Mutating a minibinder against a Sphingomonadales acyl-CoA thioester hydrolase

The target was an acyl-CoA thioester hydrolase from Sphingomonadales, possibly just one domain of the protein. Its site consisted of an exposed beta-strand edge, the loop following it and a neighbouring helix. The binder was a 76-residue miniprotein. All structures and effects on binding here were a prediction model's best guesses, not measured results.

Target sequence: MLLHDRAAGTATGGAREGFAFATRFRVRYAEIDGQKVVFNSRYLEYADVAATEFWDWTGIGAALGPVWQQLEFHVRKAEVDYLRPFVWGDTVAAYVRIARLGGTSMTIAMDLAHGTTGDLHATVSLVMVNVHLPTGRPAAIPEPVRAFLEAV

Starting binder: MTVRAINDATRRPGDRRITLVRRLGPNFGDPPDDDPDDRLEIVVDYAVPPGERNRDALRAAFAEGFDLADRYRAQR

This is the structural model for those sequences.
Amino acid sequence: MLLHDRAAGTATGGAREGFAFATRFRVRYAEIDGQKVVFNSRYLEYADVAATEFWDWTGIGAALGPVWQQLEFHVRKAEVDYLRPFVWGDTVAAYVRIARLGGTSMTIAMDLAHGTTGDLHATVSLVMVNVHLPTGRPAAIPEPVRAFLEAV
Amino acid sequence: MTVRAINDATRRPGDRRITLVRRLGPNFGDPPDDDPDDRLEIVVDYAVPPGERNRDALRAAFAEGFDLADRYRAQR
């Protein structure tokens, strides 16, 4: 838990083009390796935190209730580009957007930027597929959910 | 120049799988000399156990990526 972080992210006038949402947190000492940079595996944890805050920010759970809650999105692909390492003392500004909606899938894109300079340190891309659990097959994103996601 | 290390996994259609791609850019510990940017790309095709959640599956795929990178470096 990043105790220094502010409340959930919000749209800002200094946001990156194409992103309506960001959340911020500090690199903690326990997250760096013996070379004084953030462990590569920690970037997935940053992505996980950012995604959680993003879904809370969209309000999709409150708006759609069971229609959203019963969906089962499975990650099919995760891509992480490591461009510049975060170091102790850095603030991470994690920008999140829905990059693509398909019939059964969506792609979540994230920029992990330096919170002070705005320099891009890493990108994360997650392809998620809605599945019908009893069959394991991809399932169409229901229209109310699609309409909500398109408006985000 | 991109250098690739790929885990060769074959699985049947219908199995739940995650492809994890990690790309390490030149600023991730490579020397500052002016050679062309060599990026290490590590690709893992991870077979997800039944019922495993996204978070745990991603963590496991990432751990396999570490093992794969270690084997690649030992050969090169």

At the start, the binder's second strand lay along the target's edge, with backbone hydrogen bonds running from binder Thr19, Val21, Arg23 and Gly25 to target Arg76, Ala78, Val80 and Tyr82. The binder's helix crossed the target's Val75, Leu44 and Asp48. Each mutant was made from, and compared with, the best design so far, called the reference.

The first mutant combined D15L, L20F, R55P and F62L. Binder Asp15 had no steady target contact, Leu20 rested on the target's Ala78, Arg55 formed a salt bridge with Asp48, and Phe62 lay against Asn40, Ser41 and Leu44. Predicted binding was greatly reduced, and the model could not place the binder reliably. Proline removed the positive charge and may have distorted the helix, while the leucine and phenylalanine swaps could have spoiled the fit, but no single cause was isolated.

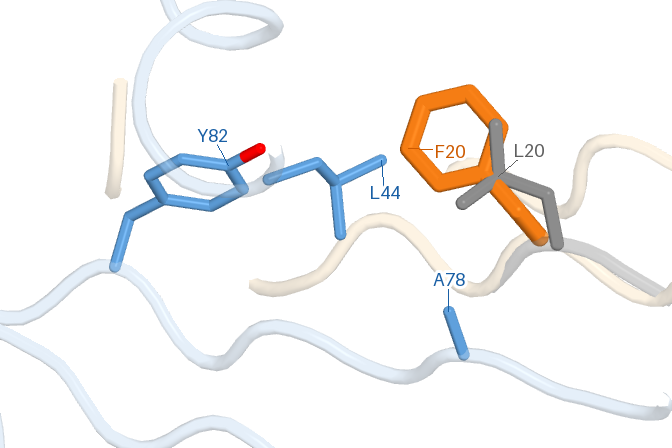
L20F near target Leu44, Ala78 and Tyr82, with the old side chain gray, the new one orange and target residues blue. Dashes in these pictures mark polar contacts in a single prediction; some don't hold up in repeat predictions, and the text doesn't count them.

Next came G29D alone, at a binder loop glycine with no steady contact. The modelled interaction got stronger, and this mutant became the reference. Asp29 only grazed the target's Asn40, which hardly explained the gain. Replacing a flexible glycine may have steadied the loop carrying binder Phe28.

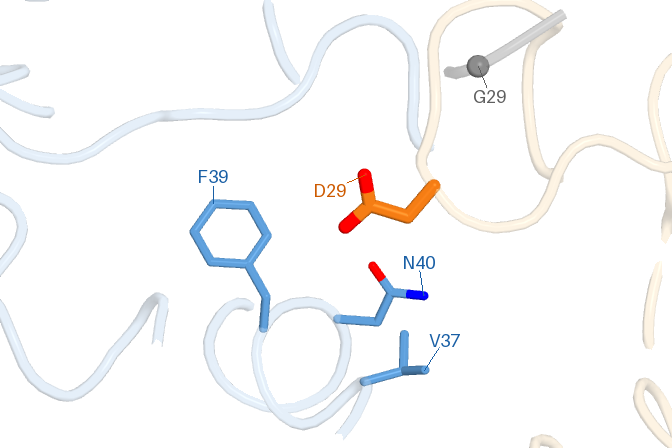
G29D with target Val37, Phe39 and Asn40, the old binder superimposed on the new pose.

I18A, N54Y, F62H and F66N were then tried together. Binder Ile18 sat on the target's Val75, and Asn54 hydrogen-bonded to the backbone of Phe73 and Val75 while lying against His74 and Val75. Phe62 touched Asn40, Ser41, Leu44 and Tyr82, and Phe66 just reached Asn40. By the model, this mutant was far less likely to bind, and its position was uncertain. The loss of nonpolar surface and of the asparagine's amide were both plausible causes.

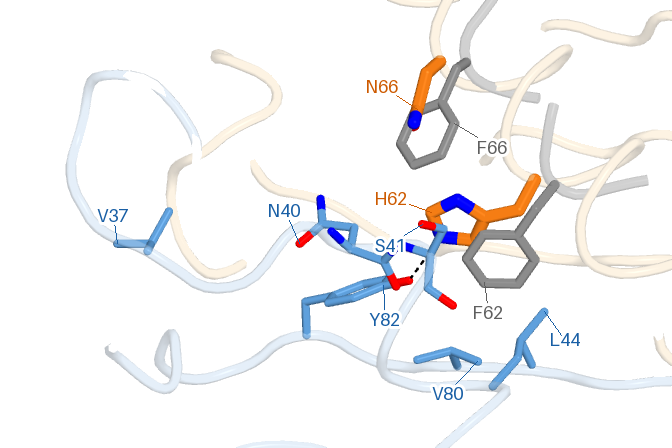
F62H and F66N with target Val37, Asn40, Ser41, Leu44, Val80 and Tyr82.

Another mutant carried I18Y, T19L, G25A and N54H. Besides the same Ile18 and Asn54 contacts, this involved binder Thr19, which paired with the target's Arg76 and Ala78 and touched Lys77, and Gly25, which paired with Tyr82. The modelled interaction became much weaker, with no dependable pose. Backbone hydrogen bonds can survive a side-chain swap, but only if the chain keeps its shape, and glycine can adopt shapes that alanine resists. The rings at 18 and 54 might equally have been too bulky.

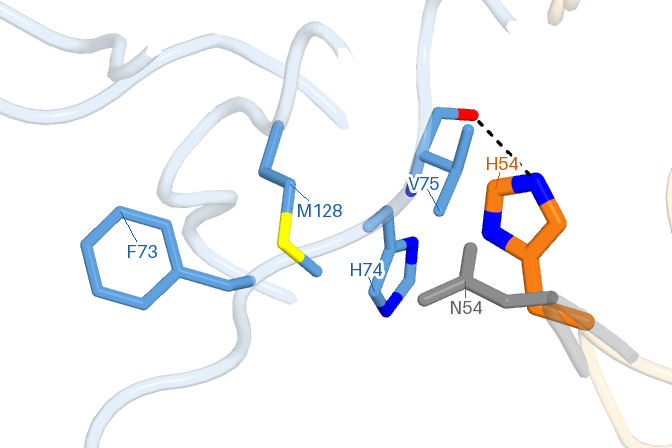
N54H beside target Phe73, His74, Val75 and Met128.

The following set was R16M, R17D, N54F and F66M. Binder Arg16 leaned on the target's His74, Arg17 brushed Val75 and Arg76, Asn54 held the backbone of Phe73 and Val75, and Phe66 lightly met Asn40. Predicted binding fell sharply, and no trustworthy complex emerged. Phenylalanine could not supply the asparagine's side-chain hydrogen bonds. Tyrosine, histidine and phenylalanine at 54 had all appeared in poor mutants, suggesting a need for a small polar group, though other mutations always came along.

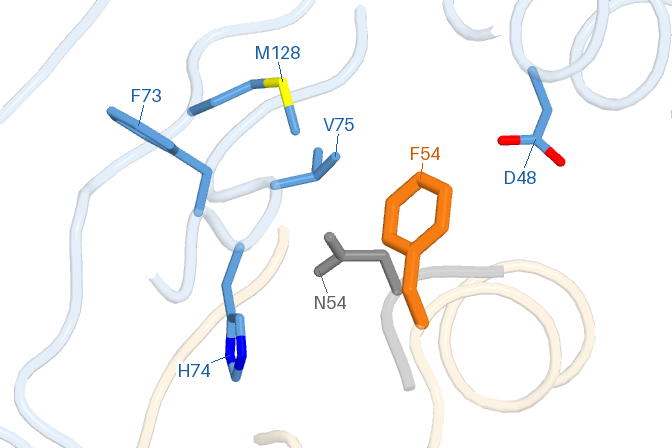
N54F among target Asp48, Phe73, His74, Val75 and Met128.

In the mutant with I18M, D30W, R55E and L58I, the binder's Ile18 and Leu58 had both contacted target Val75, Arg55 had bridged to Asp48, and Asp30 had lacked a steady partner. It was much less likely to bind, by the model, which found no convincing placement. Putting glutamate opposite Asp48 would be expected to turn attraction into repulsion, although the other mutations could have contributed.

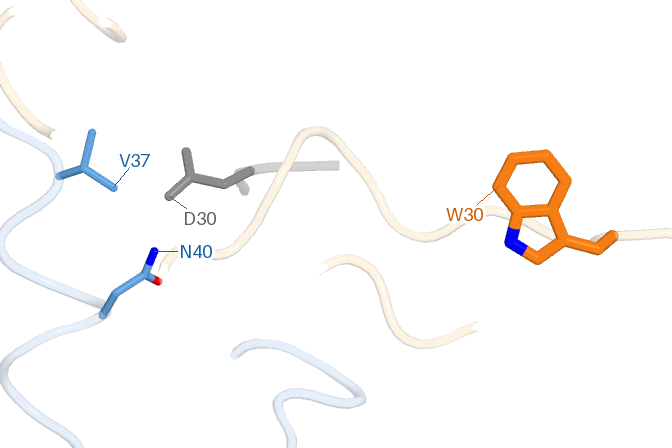
D30W with target Val37 and Asn40, the mutant superimposed on the earlier design's pose.

L24H changed only the binder leucine that lay against the target's Tyr82. Predicted binding was greatly reduced, and the pose became unreliable. Here the loss belonged to one mutation. Leucine presumably gave the tyrosine ring a well-fitting nonpolar surface that the flat, more polar histidine could not.

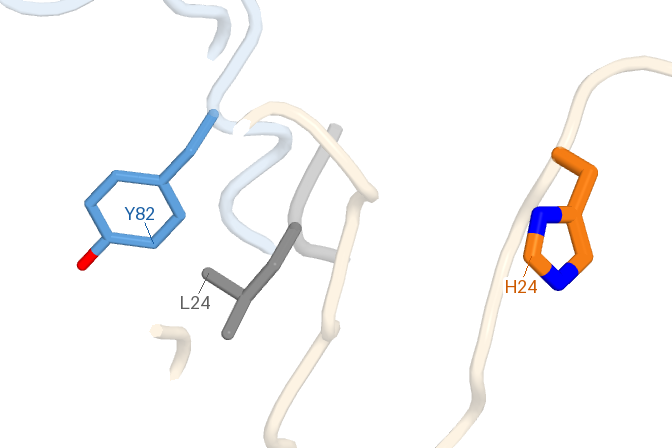
L24H beside target Tyr82, the mutant superimposed on the earlier design's pose.

R22E altered a binder arginine on the same strand that also rested against Tyr82. Predicted binding improved, so the reference now carried G29D and R22E. Glu22 kept the contact and added a hydrogen bond to Tyr82, while binder Phe62 lost touch with Asn40, Ser41 and Tyr82. A carboxylate is a good acceptor for a tyrosine hydroxyl, and the new bond probably accounted for the gain.

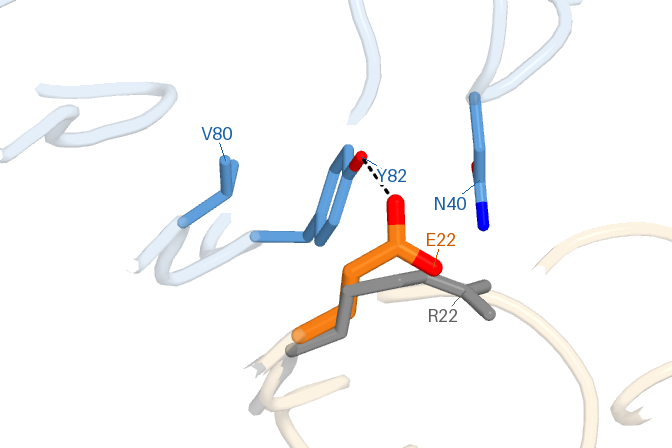
R22E with target Asn40, Val80 and Tyr82.

R53S replaced a binder loop arginine that had no steady contact with the target. Predicted binding was essentially unchanged, and the mutation was not kept. Ser53 found no partner either, and binder Phe28 slipped away from the target's Asn40. The side chain at 53 apparently mattered little.

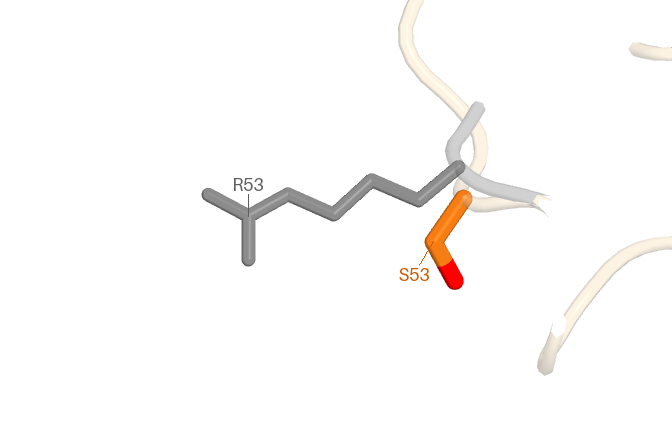
R53S, with no target residue close enough to draw.

A47V enlarged an alanine in the binder's third strand, likewise without a steady target contact. The modelled interaction stayed about the same, and so the reference stood. Val47 remained off the interface, though binder Phe66 settled against the target's Asn40. Valine generally suits strands, but that brought no evident benefit here.

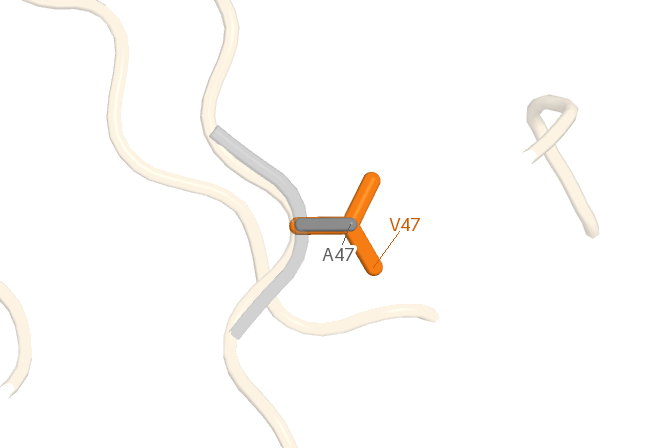
A47V, with no target residue within drawing range.

D8T, V21E, R55N and L58I came as a group. Binder Asp8 had no steady partner, Val21 paired with the target's Ala78 and Val80 and touched Glu79, Arg55 bridged to Asp48, and Leu58 lay on Leu44 and Val75. The modelled interaction got far weaker, leaving no credible pose. Glu21 would have brought a negative charge near Glu79, Asn55 could not form a salt bridge, and isoleucine suits helices less well than leucine. Any of these might have hurt.

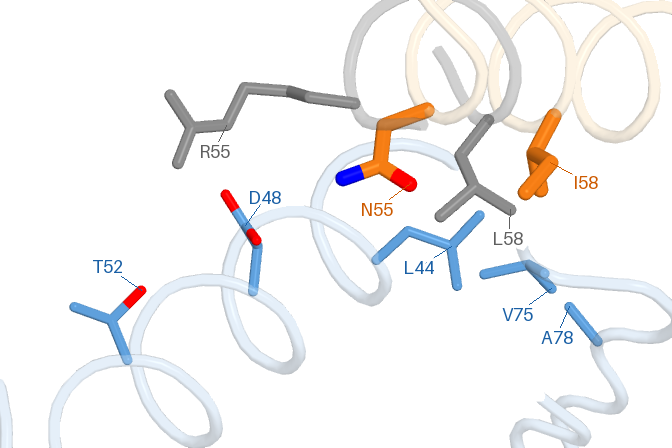
L58I and R55N with target Leu44, Asp48, Thr52, Val75 and Ala78.

E22K returned to the binder glutamate that touched and hydrogen-bonded to the target's Tyr82. By the model, the mutant was less likely to bind. Lys22 still lay against the tyrosine, but the hydrogen bond was gone. Both arginine and lysine had thus done worse than glutamate, supporting the idea that this position favored an acceptor over a positive charge.

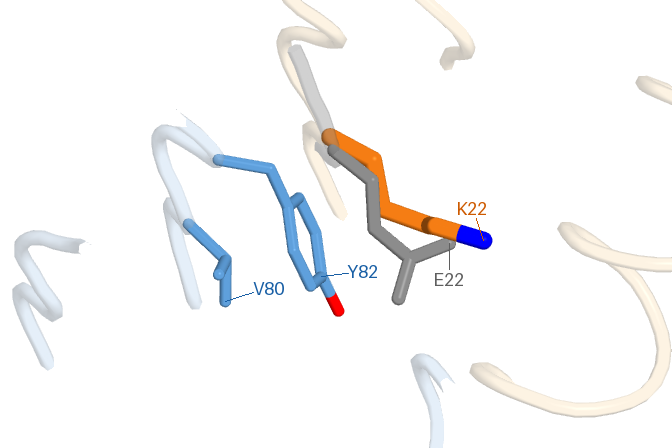
E22K next to target Val80 and Tyr82.

E22K was also combined with R16K, L24Y and R55K. In the reference, binder Arg16 touched the target's His74, Glu22 and Leu24 met Tyr82, and Arg55 paired with Asp48. Predicted binding dropped steeply. Yet Lys16 added a hydrogen bond to His74, Tyr24 kept the Tyr82 contact and hydrogen-bonded to Asn40, and Lys55 preserved the salt bridge. Position 22 again lost its hydrogen bond, and binder Phe28 parted from Leu83. E22K probably explained some of the drop, but the contacts did not explain its size. New hydrogen bonds were no guarantee of a better design.

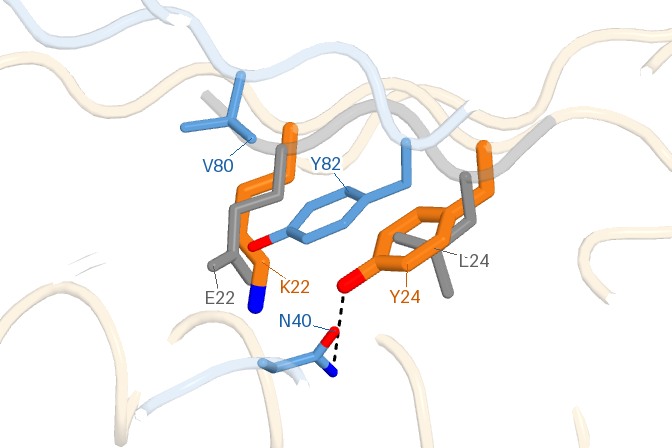
E22K and L24Y with target Asn40, Val80 and Tyr82.

Then came V3I, I18P, V21T and F66L. Binder Val3 had no steady contact, Ile18 covered the target's Val75, Val21 paired with Ala78 and Val80 beside Glu79, and Phe66 touched Phe39. The model made this mutant far less likely to bind and could not settle on a pose. Proline was the obvious suspect, since it lacks a backbone NH and tends to disrupt strands, but it was not tested alone.

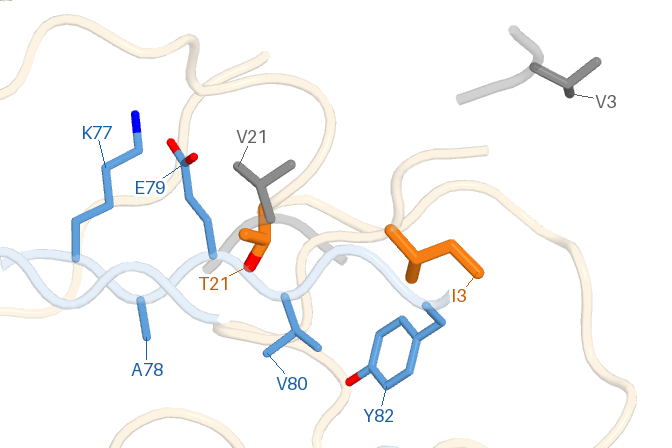
V21T and V3I with target Lys77, Ala78, Glu79, Val80 and Tyr82.

A further mutant had E22D, R23L, G25M and F28D. Binder Glu22 and Gly25 hydrogen-bonded to the target's Tyr82, Arg23 paired with Val80 and Tyr82 and formed salt bridges with Glu79 and Asp81, and Phe28 nestled against Tyr43 and the stretch from Tyr82 to Pro85. The modelled interaction weakened drastically, and the placement was uncertain. Losing the arginine's charge and the large aromatic ring together was probably costly, so this said little about whether aspartate could serve at 22.

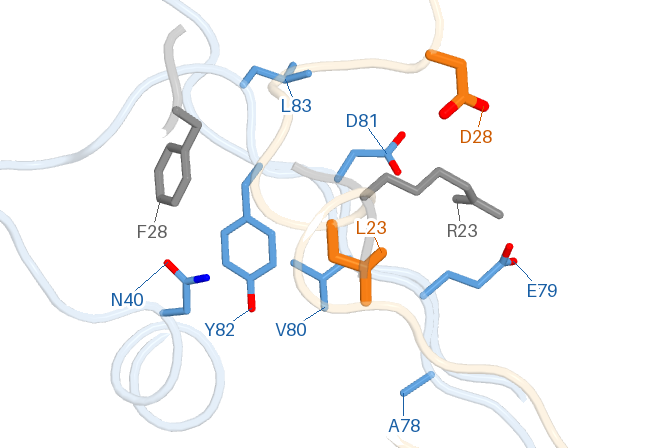
F28D and R23L with target Asn40 and Ala78 through Leu83, the mutant superimposed on the earlier design's pose.

I6T, R17V, N27G and A47V made up another combination. Binder Ile6 and Ala47 had no steady contacts, Arg17 skimmed the target's Val75 and Arg76, and Asn27 skimmed Leu83 and Pro85. Predicted binding improved, and all four mutations were kept. Val17 made the same faint contacts, Gly27 brushed only Pro85, and Thr6 and Val47 stayed off the interface. Binder Phe28 lost Leu83, and Phe66 gained Asn40, as it had with the neutral A47V alone. The contacts offered no clear explanation. Valine may have favored the strand at 17, or glycine the turn at 27, but neither was isolated.

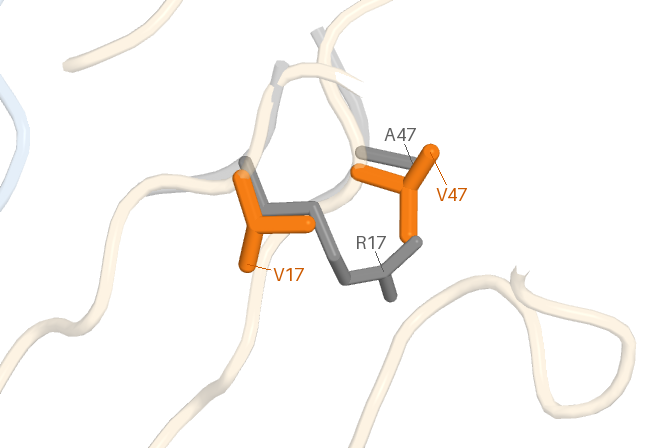
R17V and A47V, with no target residue near enough to show.

That mutant was the best overall, carrying I6T, R17V, R22E, N27G, G29D and A47V. It had a confidently modelled interface and was predicted to bind far better than the starting design.

Final binder: MTVRATNDATRRPGDRVITLVERLGPGFDDPPDDDPDDRLEIVVDYVVPPGERNRDALRAAFAEGFDLADRYRAQR

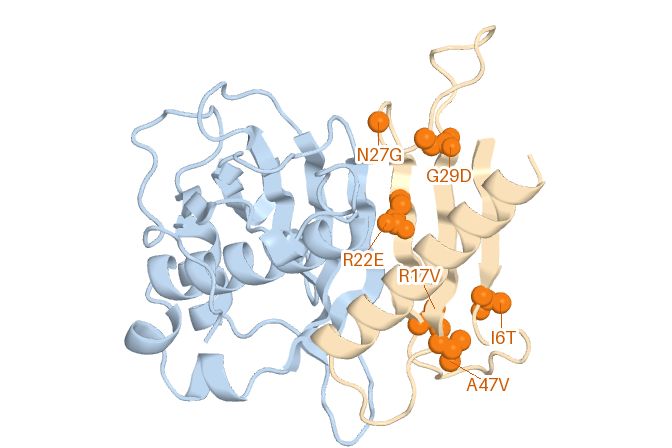
The whole final complex, with the target pale blue, the binder pale orange and side chains that differ from the start as orange spheres.

Taken together, the predictions favored a binder strand paired with the target's edge from Arg76 to Tyr82. The clearest side-chain preferences surrounded target Tyr82: glutamate at binder position 22 for a hydrogen bond, and leucine at 24 for nonpolar contact. Aspartate also beat glycine at 29. The remaining features were supported by modelled contacts and, at most, combined mutations. These were Phe28 against target Tyr43, Tyr82, Arg84 and Pro85; nonpolar Ile18, Leu20, Leu58 and Phe62 over the patch of target Leu44, Val75, Ala78 and Val80; Gly25 at the strand's end; and Asn54 holding the target backbone. The target's acidic residues were met by binder arginines, with Arg23 at Glu79 and Asp81, Arg39 at Asp81, Arg55 at Asp48 and Arg59 at Glu45. The predictions argued against histidine at 24 and a positive charge at 22 and, more tentatively, against rings at 54, proline in the pairing strand or helix, and negative charges facing the target's acids.